# Editing a minibinder against a DUF302 domain protein

The target is a DUF302 domain-containing protein from Chromatiales.

Target sequence: MKKTLLLALGCLISFSAHAATTTVYEKSAKMSLPDAVAHMESALKSHKFHVVTEIPISKMLAKHKAEMGAKYNLNHLDGITGIVFCNGGIANGVSNKDPELLAACPLHLTIIEKDGMATALFVRPTVTAKGSAAEPVLAKLEHMVTAAIDAGMH

Starting binder sequence: PLSQRAVEAFVQRIIDIGAMAAEAKGEPADRDYQRRIFDKVMKYSGANDEFRRRAEETFDRFIDDIFNN

Predicted complex (target, then binder):
């Protein structure tokens, strides 16, 4: 009887354990890479971001295929594109709280395609900059970006 | 307070983005290309006047260092 009660108390302490917050936020959809990029750029713009440029990473890697040899594209990705974007209020808020985090500005996310599935990938600043004085601004930023990803990847 | 190291890290990241984008697109990563990327970032950054001035000065210096033989 006493052993059972002690186990129940131990379970209460651990019941609030979440699945670990992953460093990378990801969302997949059945889309081609060009369609996913277009939808993501539209979603970023509607979520108060400005797109600076795309980086068609898979095209760059393909130019160096001969140099990479057998190590080229081991996971058989059909495409990789980075999207670089900004929000001015967020950048100012981050620099005011923790200027060293300007090294991560402007922001980017990556979209990969494999087998007709596009996946958006975004490194969570609340994980990589944990302990920063900018954490409240970074949490707002992360929420805005993940909302845009959810809207673009459906 | 904003350190010069933070300004330099910001500028270097933009230059790296410009170089990668130009290569991936098959465009020359020249002074004009790098200026266009930097100007877009500064336009959208919302940074205060002191940060803008320091970033512009640092960018001009880094670009001169990159493109001078």
């Amino acid at each position: 009887m006493k052993k059972t009660l002690l186990l129940a108390l131990g379970c209460l302490i651990s019941f609030s354990a979440h699945a670990a917050t992953t460093t990378v936020y990801e969302k997949s959809a059945k889309m081609s890479l060009p369609d996913a990029v277009a939808h993501m750029e539209s979603a970023l713009k509607s979520h108060k971001f400005h797109v600076v440029t795309e980086i068609p990473i898979s095209k760059m890697l393909a130019k160096h295929k001969a140099e990479m040899g057998a190590k080229y594209n081991l996971n058989h990705l059909d495409g990789i594109t980075g999207i670089v974007f900004c929000n001015g209020g967020i950048a100012n808020g981050v620099s005011n709280k923790d200027p060293e985090l300007l090294a991560a500005c402007p922001l980017h996310l990556t979209i990969i395609e494999k087998d007709g599935m596009a996946t958006a990938l975004f490194v969570r600043p609340t994980v990589t900059a944990k302990g920063s004085a900018a954490e409240p601004v970074l949490a707002k930023l992360e929420h805005m970006v993940t909302a845009a990803i959810d809207a673009g990847m459906h | 307070p904003l350190s010069q190291r933070a300004v330099e890290a910001f500028v270097q990241r933009i230059i790296d983005i410009g170089a990668m984008a130009a290569e991936a697109k098959g465009e020359p990563a020249d002074r004009d290309y790098q200026r266009r990327i930097f100007d877009k970032v500064m336009k959208y950054s919302g940074a205060n006047d002191e940060f803008r001035r320091r970033a512009e000065e640092t960018f001009d210096r880094f670009i001169d260092d990159i493109f001078n033989n």

All structures and changes in binding described here are computed predictions, not measurements.

## The first helix and its neighbors

Each design is compared with the template, the best binder so far. The binder's Arg13, in helix 1, lies against the target's Ala104 and Cys105 and hydrogen-bonds to the backbone of Cys105 and Pro106. Lys40, in helix 2, rests on the target's Val52 and bonds to its backbone. True or false: R13S/K40Q is predicted to favor binding.

Result: False; it is predicted to disfavor binding strongly. No reliable complex emerges. Serine probably cannot reach as far as arginine, and both positive charges disappear, so either edit could be responsible.

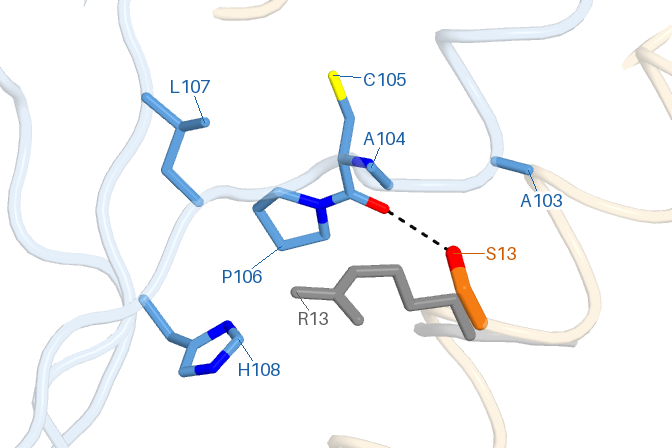
R13S beside target residues Ala103 to His108, with the old side chain gray, the new one orange and the target blue. Dashes in these pictures mark polar contacts in a single prediction; only those that persist from model to model count as bonds in the text.

The binder's Ala24, in helix 1, touches the target's Pro56, while Lys40 holds the Val52 backbone. Is A24E/K40E harmful or helpful to the modelled complex?

Result: Very harmful. The binder's placement becomes uncertain. Glutamate brings charge to a nonpolar contact at position 24, and at 40 it cannot donate a hydrogen bond as lysine does. Either might cause the loss.

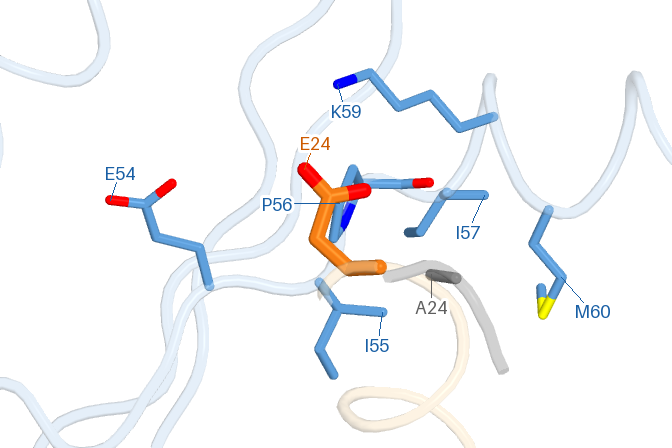
A24E, laid onto the template's pose, with target residues Glu54 to Ile57, Lys59 and Met60.

The binder's Lys25, in helix 1, bonds to the target's Thr53 and leans on Pro56. Phe51, in helix 3, meets the target's Leu102. Does the K25Y/F51P variant hold on more tightly?

Result: Seemingly not; its predicted grip stays similar. Tyr25 lies against Glu54 and Pro56, Pro51 makes no lasting contact, and Arg13 slips off Cys105. Both original side chains may be dispensable, or the ring may offset the losses. The template stays.

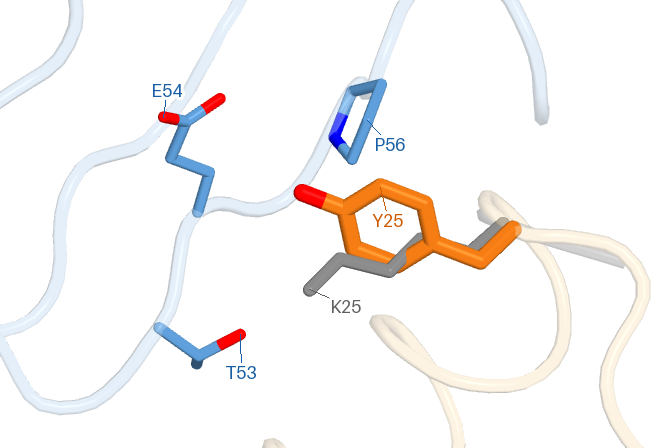
K25Y with the target's Thr53, Glu54 and Pro56.

The binder's Glu23, in helix 1, rests on the target's Met60, bonds to His64 and uses its backbone to bond to Lys63. Lys25 meets Thr53 and Pro56. If the binder carried E23A/K25T, would predicted binding get stronger?

Result: No, it would weaken sharply, with no trustworthy pose. Alanine cannot make the side-chain bond to His64, and threonine suits a helix poorly. Both are plausible causes.

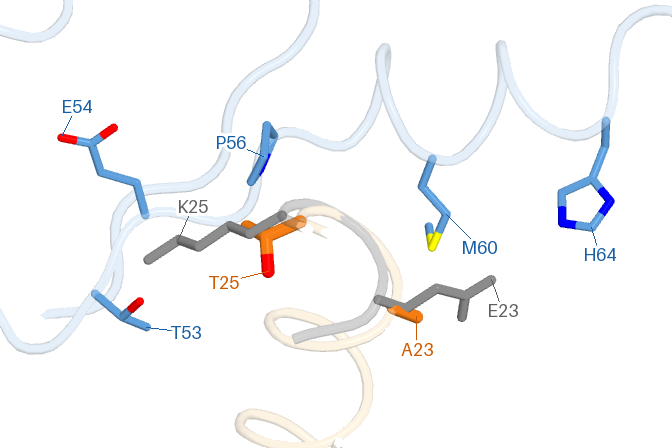
E23A/K25T with the target's Thr53, Glu54, Pro56, Met60 and His64.

Glu23 faces the target helix bearing Met60 and His64, and its neighbor Ala24 sits against Pro56. Does the E23N/A24I variant retain less predicted affinity than the template?

Result: Yes, far less. The model cannot place it with confidence. Asparagine is shorter than glutamate and uncharged, while branched isoleucine may crowd a spot that fits alanine.

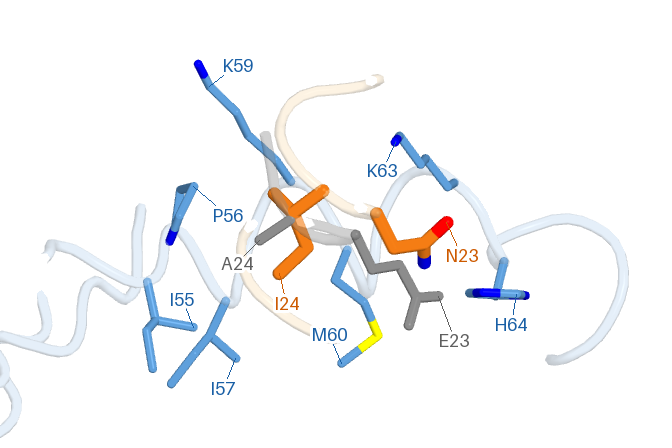
E23N/A24I with the target's Ile55, Pro56, Met60, Lys63 and His64.

## The target's Leu102 to Pro106 stretch

The binder's Phe10, in helix 1, covers the target's Leu102 and Cys105, a turn away from Arg13 and its bonds to the target backbone. Suppose someone swapped in F10Y/R13I. Would that be a predicted upgrade?

Result: No, a large downgrade, again without a dependable pose. Isoleucine's side chain cannot hydrogen-bond, which may explain it, though tyrosine's added hydroxyl could also fit badly.

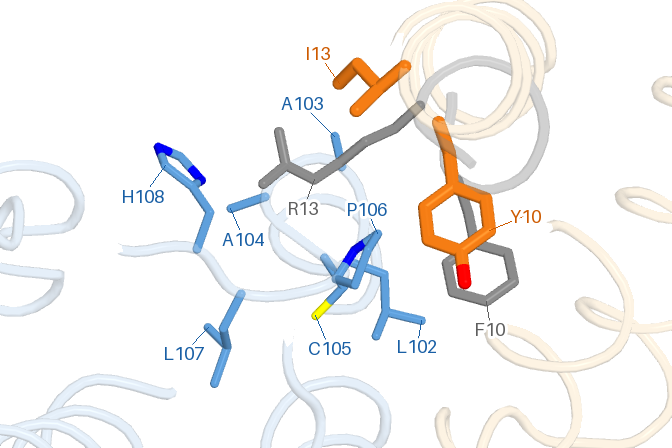
F10Y/R13I with target residues Leu102 to His108.

## The strand around Thr53

The binder's Ala21, in helix 1, only grazes the target's Thr53, Glu54 and Ile55, while Lys25 bonds to Thr53 and touches Pro56. True or false: A21Y/K25E would favor binding in the model.

Result: False; it would disfavor binding greatly. No convincing complex forms. Tyrosine may be too bulky for the gap, and Glu25 may be repelled by the target's Glu54.

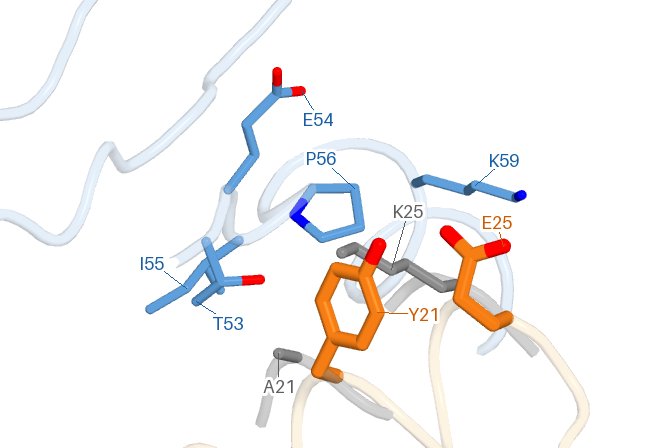
A21Y/K25E with target residues Thr53 to Pro56 and Lys59.

## Around the target's Pro99 and Cys105

The binder's Leu2, in the opening loop, touches the target's Pro99, and Phe10 makes nonpolar contact with Leu102 and Cys105. Is L2A/F10N harmful or helpful to the predicted complex?

Result: Helpful, and this design becomes the template. Ala2 still meets Pro99. Asn10 touches Leu102 and hydrogen-bonds to the backbone of Leu102 and Cys105, although Arg13 no longer lies against Cys105. A small amide plausibly satisfies backbone groups that a ring can only cover, but Ala2 may share the credit.

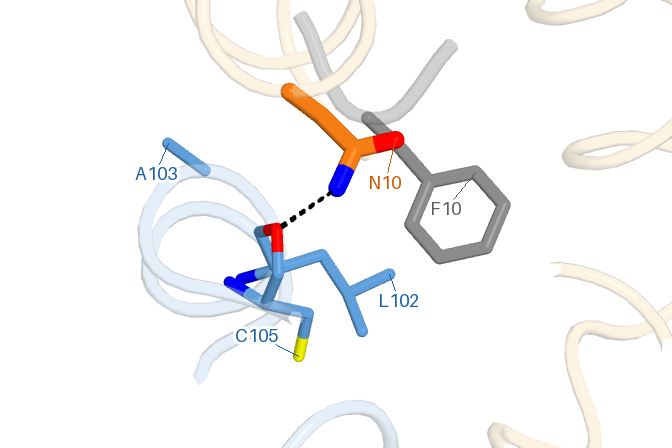
F10N with the target's Leu102, Ala103 and Cys105.

The binder's Ala47, in the loop after helix 2, and Phe67, in helix 3, have no persistent contact with the target. Does the A47F/F67L variant hold on more tightly?

Result: Seemingly yes; predicted binding improves, and both edits join the template. Phe47 reaches Leu102 and Cys105, the patch Phe10 once covered, while Leu67 stays out of contact. Burying this nonpolar surface is the likelier source of the gain, though neither edit is tested alone.

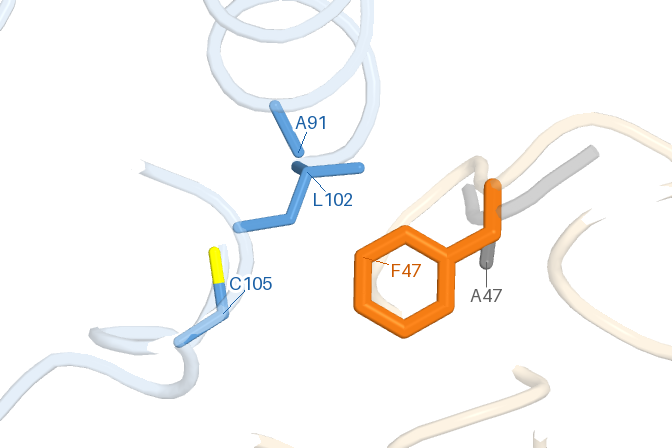
A47F with the target's Ala91, Leu102 and Cys105.

In this template, Arg13 rests on the target's Ala104 and bonds to His108 and the backbone of Ala104 and Pro106. The binder's loop residue Gly46 brushes Gly88 and Asn92. If the binder carried R13N/G46D, would predicted binding get stronger?

Result: No, it would weaken. Asn13 bonds instead to the backbone of Ala103 and Cys105, losing His108. Asp46 meets Gly88, and the binder's Ile17 gains contact with Ile55. Asparagine's short reach may be the cost, or the loop may need glycine's flexibility.

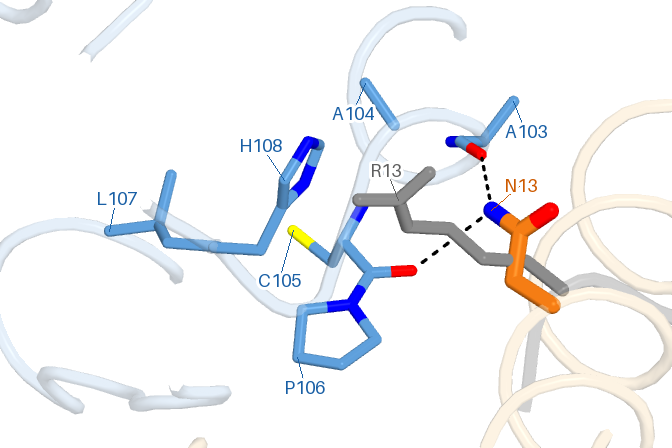
R13N with target residues Ala103 to His108.

Asn10 bonds to the backbone of Leu102 and Cys105, and the binder's Ile14, also in helix 1, lightly touches the target's Pro106. Does the N10F/I14A variant retain less predicted affinity than the template?

Result: Yes, it retains less. Phe10 touches Cys105 without those bonds, Phe47 loses Cys105, and Ala14 is out of contact. The rings may compete for the same patch. This supports a role for Asn10, although trimming Ile14 could also matter.

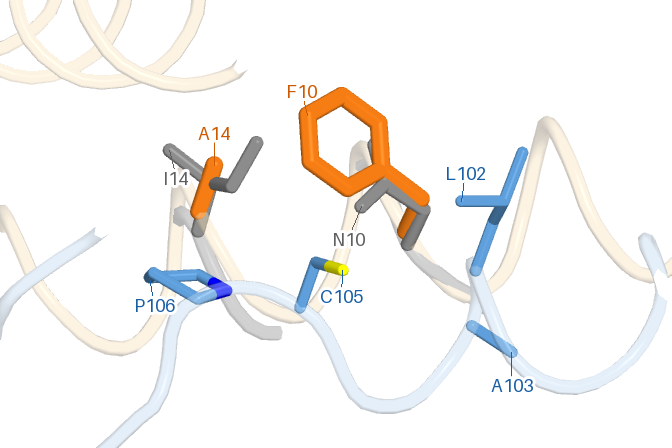
N10F/I14A with the target's Leu102, Ala103, Cys105 and Pro106.

The binder's Ser3, in the opening loop, bonds to the target's Glu100 through both side chain and backbone. Ala9, in helix 1, just skims Ala103. Suppose someone swapped in S3W/A9F. Would predicted binding get an upgrade?

Result: No, a major downgrade. Trp3 settles on Pro99 and Phe9 on Ala103, but the Glu100 bonds vanish. The binder's Ala2 and Ala6 lose Pro99 and Glu100 respectively, and Arg13 loses its Ala104 bond. The large rings probably push this end of the binder out of position.

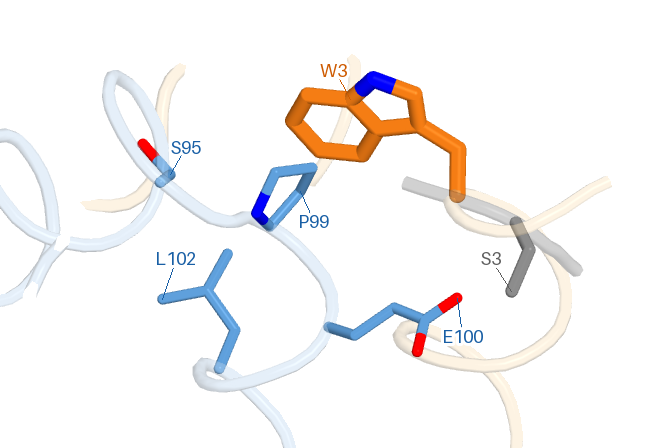
S3W with the target's Ser95, Pro99, Glu100 and Leu102.

## From the target's Val52 to His108

Arg13 links His108 with the Ala104 and Pro106 backbone, while Ala21 barely reaches the target's Thr53 to Ile55. True or false: R13K/A21S is expected to favor binding.

Result: False; it is expected to disfavor binding. Lys13 keeps the backbone bonds and touches Ala104 and Cys105, but misses His108. Ser21 bonds to Thr53 and the Glu54 backbone, and Lys25 gains a salt bridge to Glu54. Arginine's broad, forked tip may matter beyond its charge, or the new polar contacts may not repay the cost of shedding water.

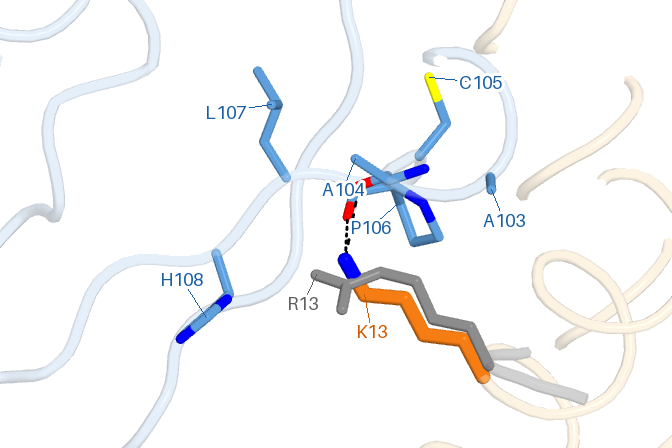
R13K with target residues Ala103 to His108.

The binder's Ala2 touches Pro99, and Lys25 meets Thr53 and Pro56. Is A2I/K25Q harmful or helpful to the computed complex?

Result: Neither; it is roughly neutral, and the template stays. Ile2 adds Leu102, and Gln25 keeps lysine's contacts while bonding to the Glu54 backbone. Asn10, Arg13 and Ala24 gain packing, but Ser3 and Ala6 let go of Glu100. The gains and losses may cancel.

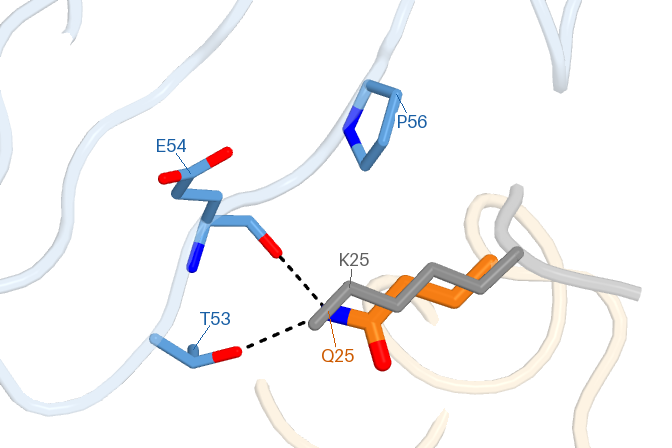
K25Q with the target's Thr53, Glu54 and Pro56.

Ser3 bonds to Glu100, and the binder's Ile37, in helix 2, sits against the target's Thr53. Does the S3Y/I37P variant hold on more tightly?

Result: Seemingly not; its predicted grip loosens greatly. Tyr3 finds no stable partner, and Pro37 only brushes Val52. Ala2, Ala6 and Lys25 lose their links to Pro99, Glu100 and Thr53 respectively, while the binder's Ser45 and Phe47 pick up Ala91. Proline likely distorts helix 2, and a ring at position 3 may again disturb the opening loop.

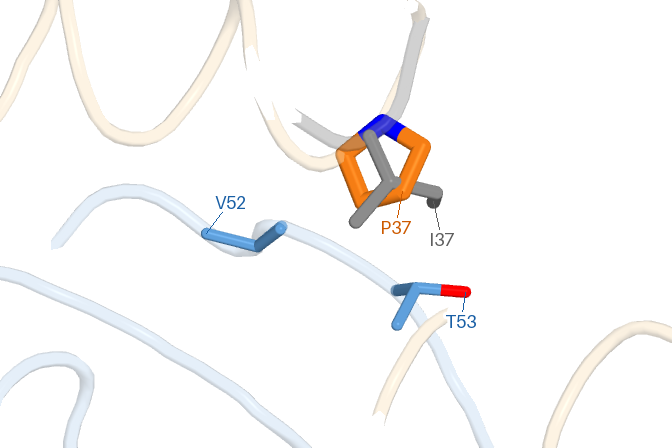
I37P with the target's Val52 and Thr53.

The binder's Ile17, in helix 1, nestles against the target's Val84 and Pro106, and Ile37 covers Thr53. If the binder carried I17M/I37V, would predicted binding get stronger?

Result: No, it would become much weaker. Met17 keeps isoleucine's partners and adds Ile55 and His108, while Val37 leaves Thr53 and merely grazes Val52. The contacts do not readily explain so large a drop, though close fit may matter more here than reach.

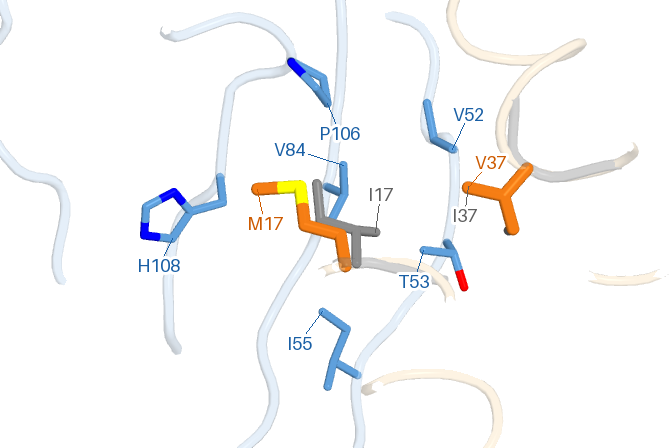
I17M/I37V with the target's Val52, Thr53, Ile55, Val84, Pro106 and His108.

Lys25 bonds to Thr53 and touches Pro56, while the binder's loop residue Asn48 has no regular target partner. Does the K25L/N48P variant retain less predicted affinity than the template?

Result: No, it holds more, and both edits are kept. Leu25 stays on Pro56 without the Thr53 bond, Pro48 meets the target's Ser95, and Asn10 gains contact with Ala103. Leucine suits proline's nonpolar ring, and Pro48 may stiffen the loop carrying Phe47. Their contributions cannot be separated.

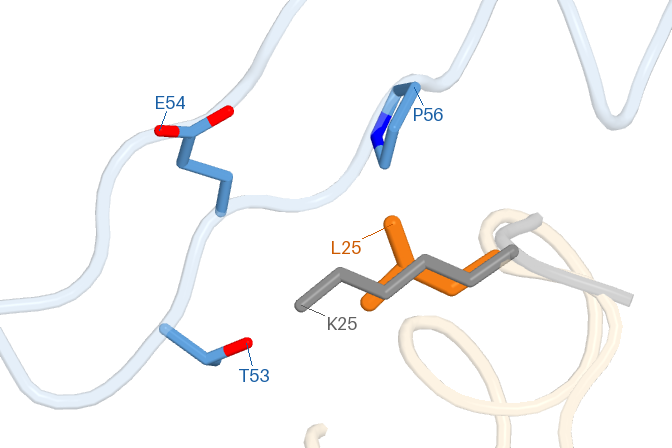
K25L with the target's Thr53, Glu54 and Pro56.

## What this target wants from a binder

The best design carries L2A/F10N/K25L/A47F/N48P/F67L. It has a confidently modelled interface and is predicted to bind far better than the starting binder.

Final binder sequence: PASQRAVEANVQRIIDIGAMAAEALGEPADRDYQRRIFDKVMKYSGFPDEFRRRAEETFDRFIDDILNN

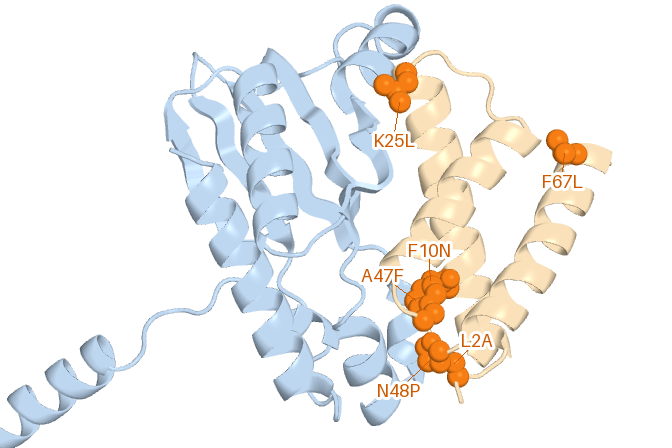
The final complex, with the target pale blue, the binder pale orange and the side chains changed from the start as orange spheres.

The predictions favor hydrogen bonds to the target's backbone from Leu102 to Pro106, with nonpolar cover alongside. The binder's Asn10 and Arg13 supply the bonds, with arginine also reaching His108. Phe47 covers Leu102 and Cys105, and Pro48 meets Ser95.

Elsewhere they favor keeping the binder's Ile17 against Val84 and Pro106, Ile37 against Thr53, and Lys40 at the Val52 backbone. Glu23 serves His64, small Ser3 serves Glu100, and Ala24 and Leu25 cover Pro56. The binder's Met20, Val41 and Tyr44 also line the interface but are untested. Positions 2, 25 and 51 tolerate some variation.

The predictions discourage replacing Arg13, placing large rings at 3, 9 or 21, enlarging Ala24, putting glutamate at 25 or 40, and putting proline or valine at 37. Every edit is tested in a pair, so these preferences remain inferences, and added contacts alone do not ensure better predicted binding.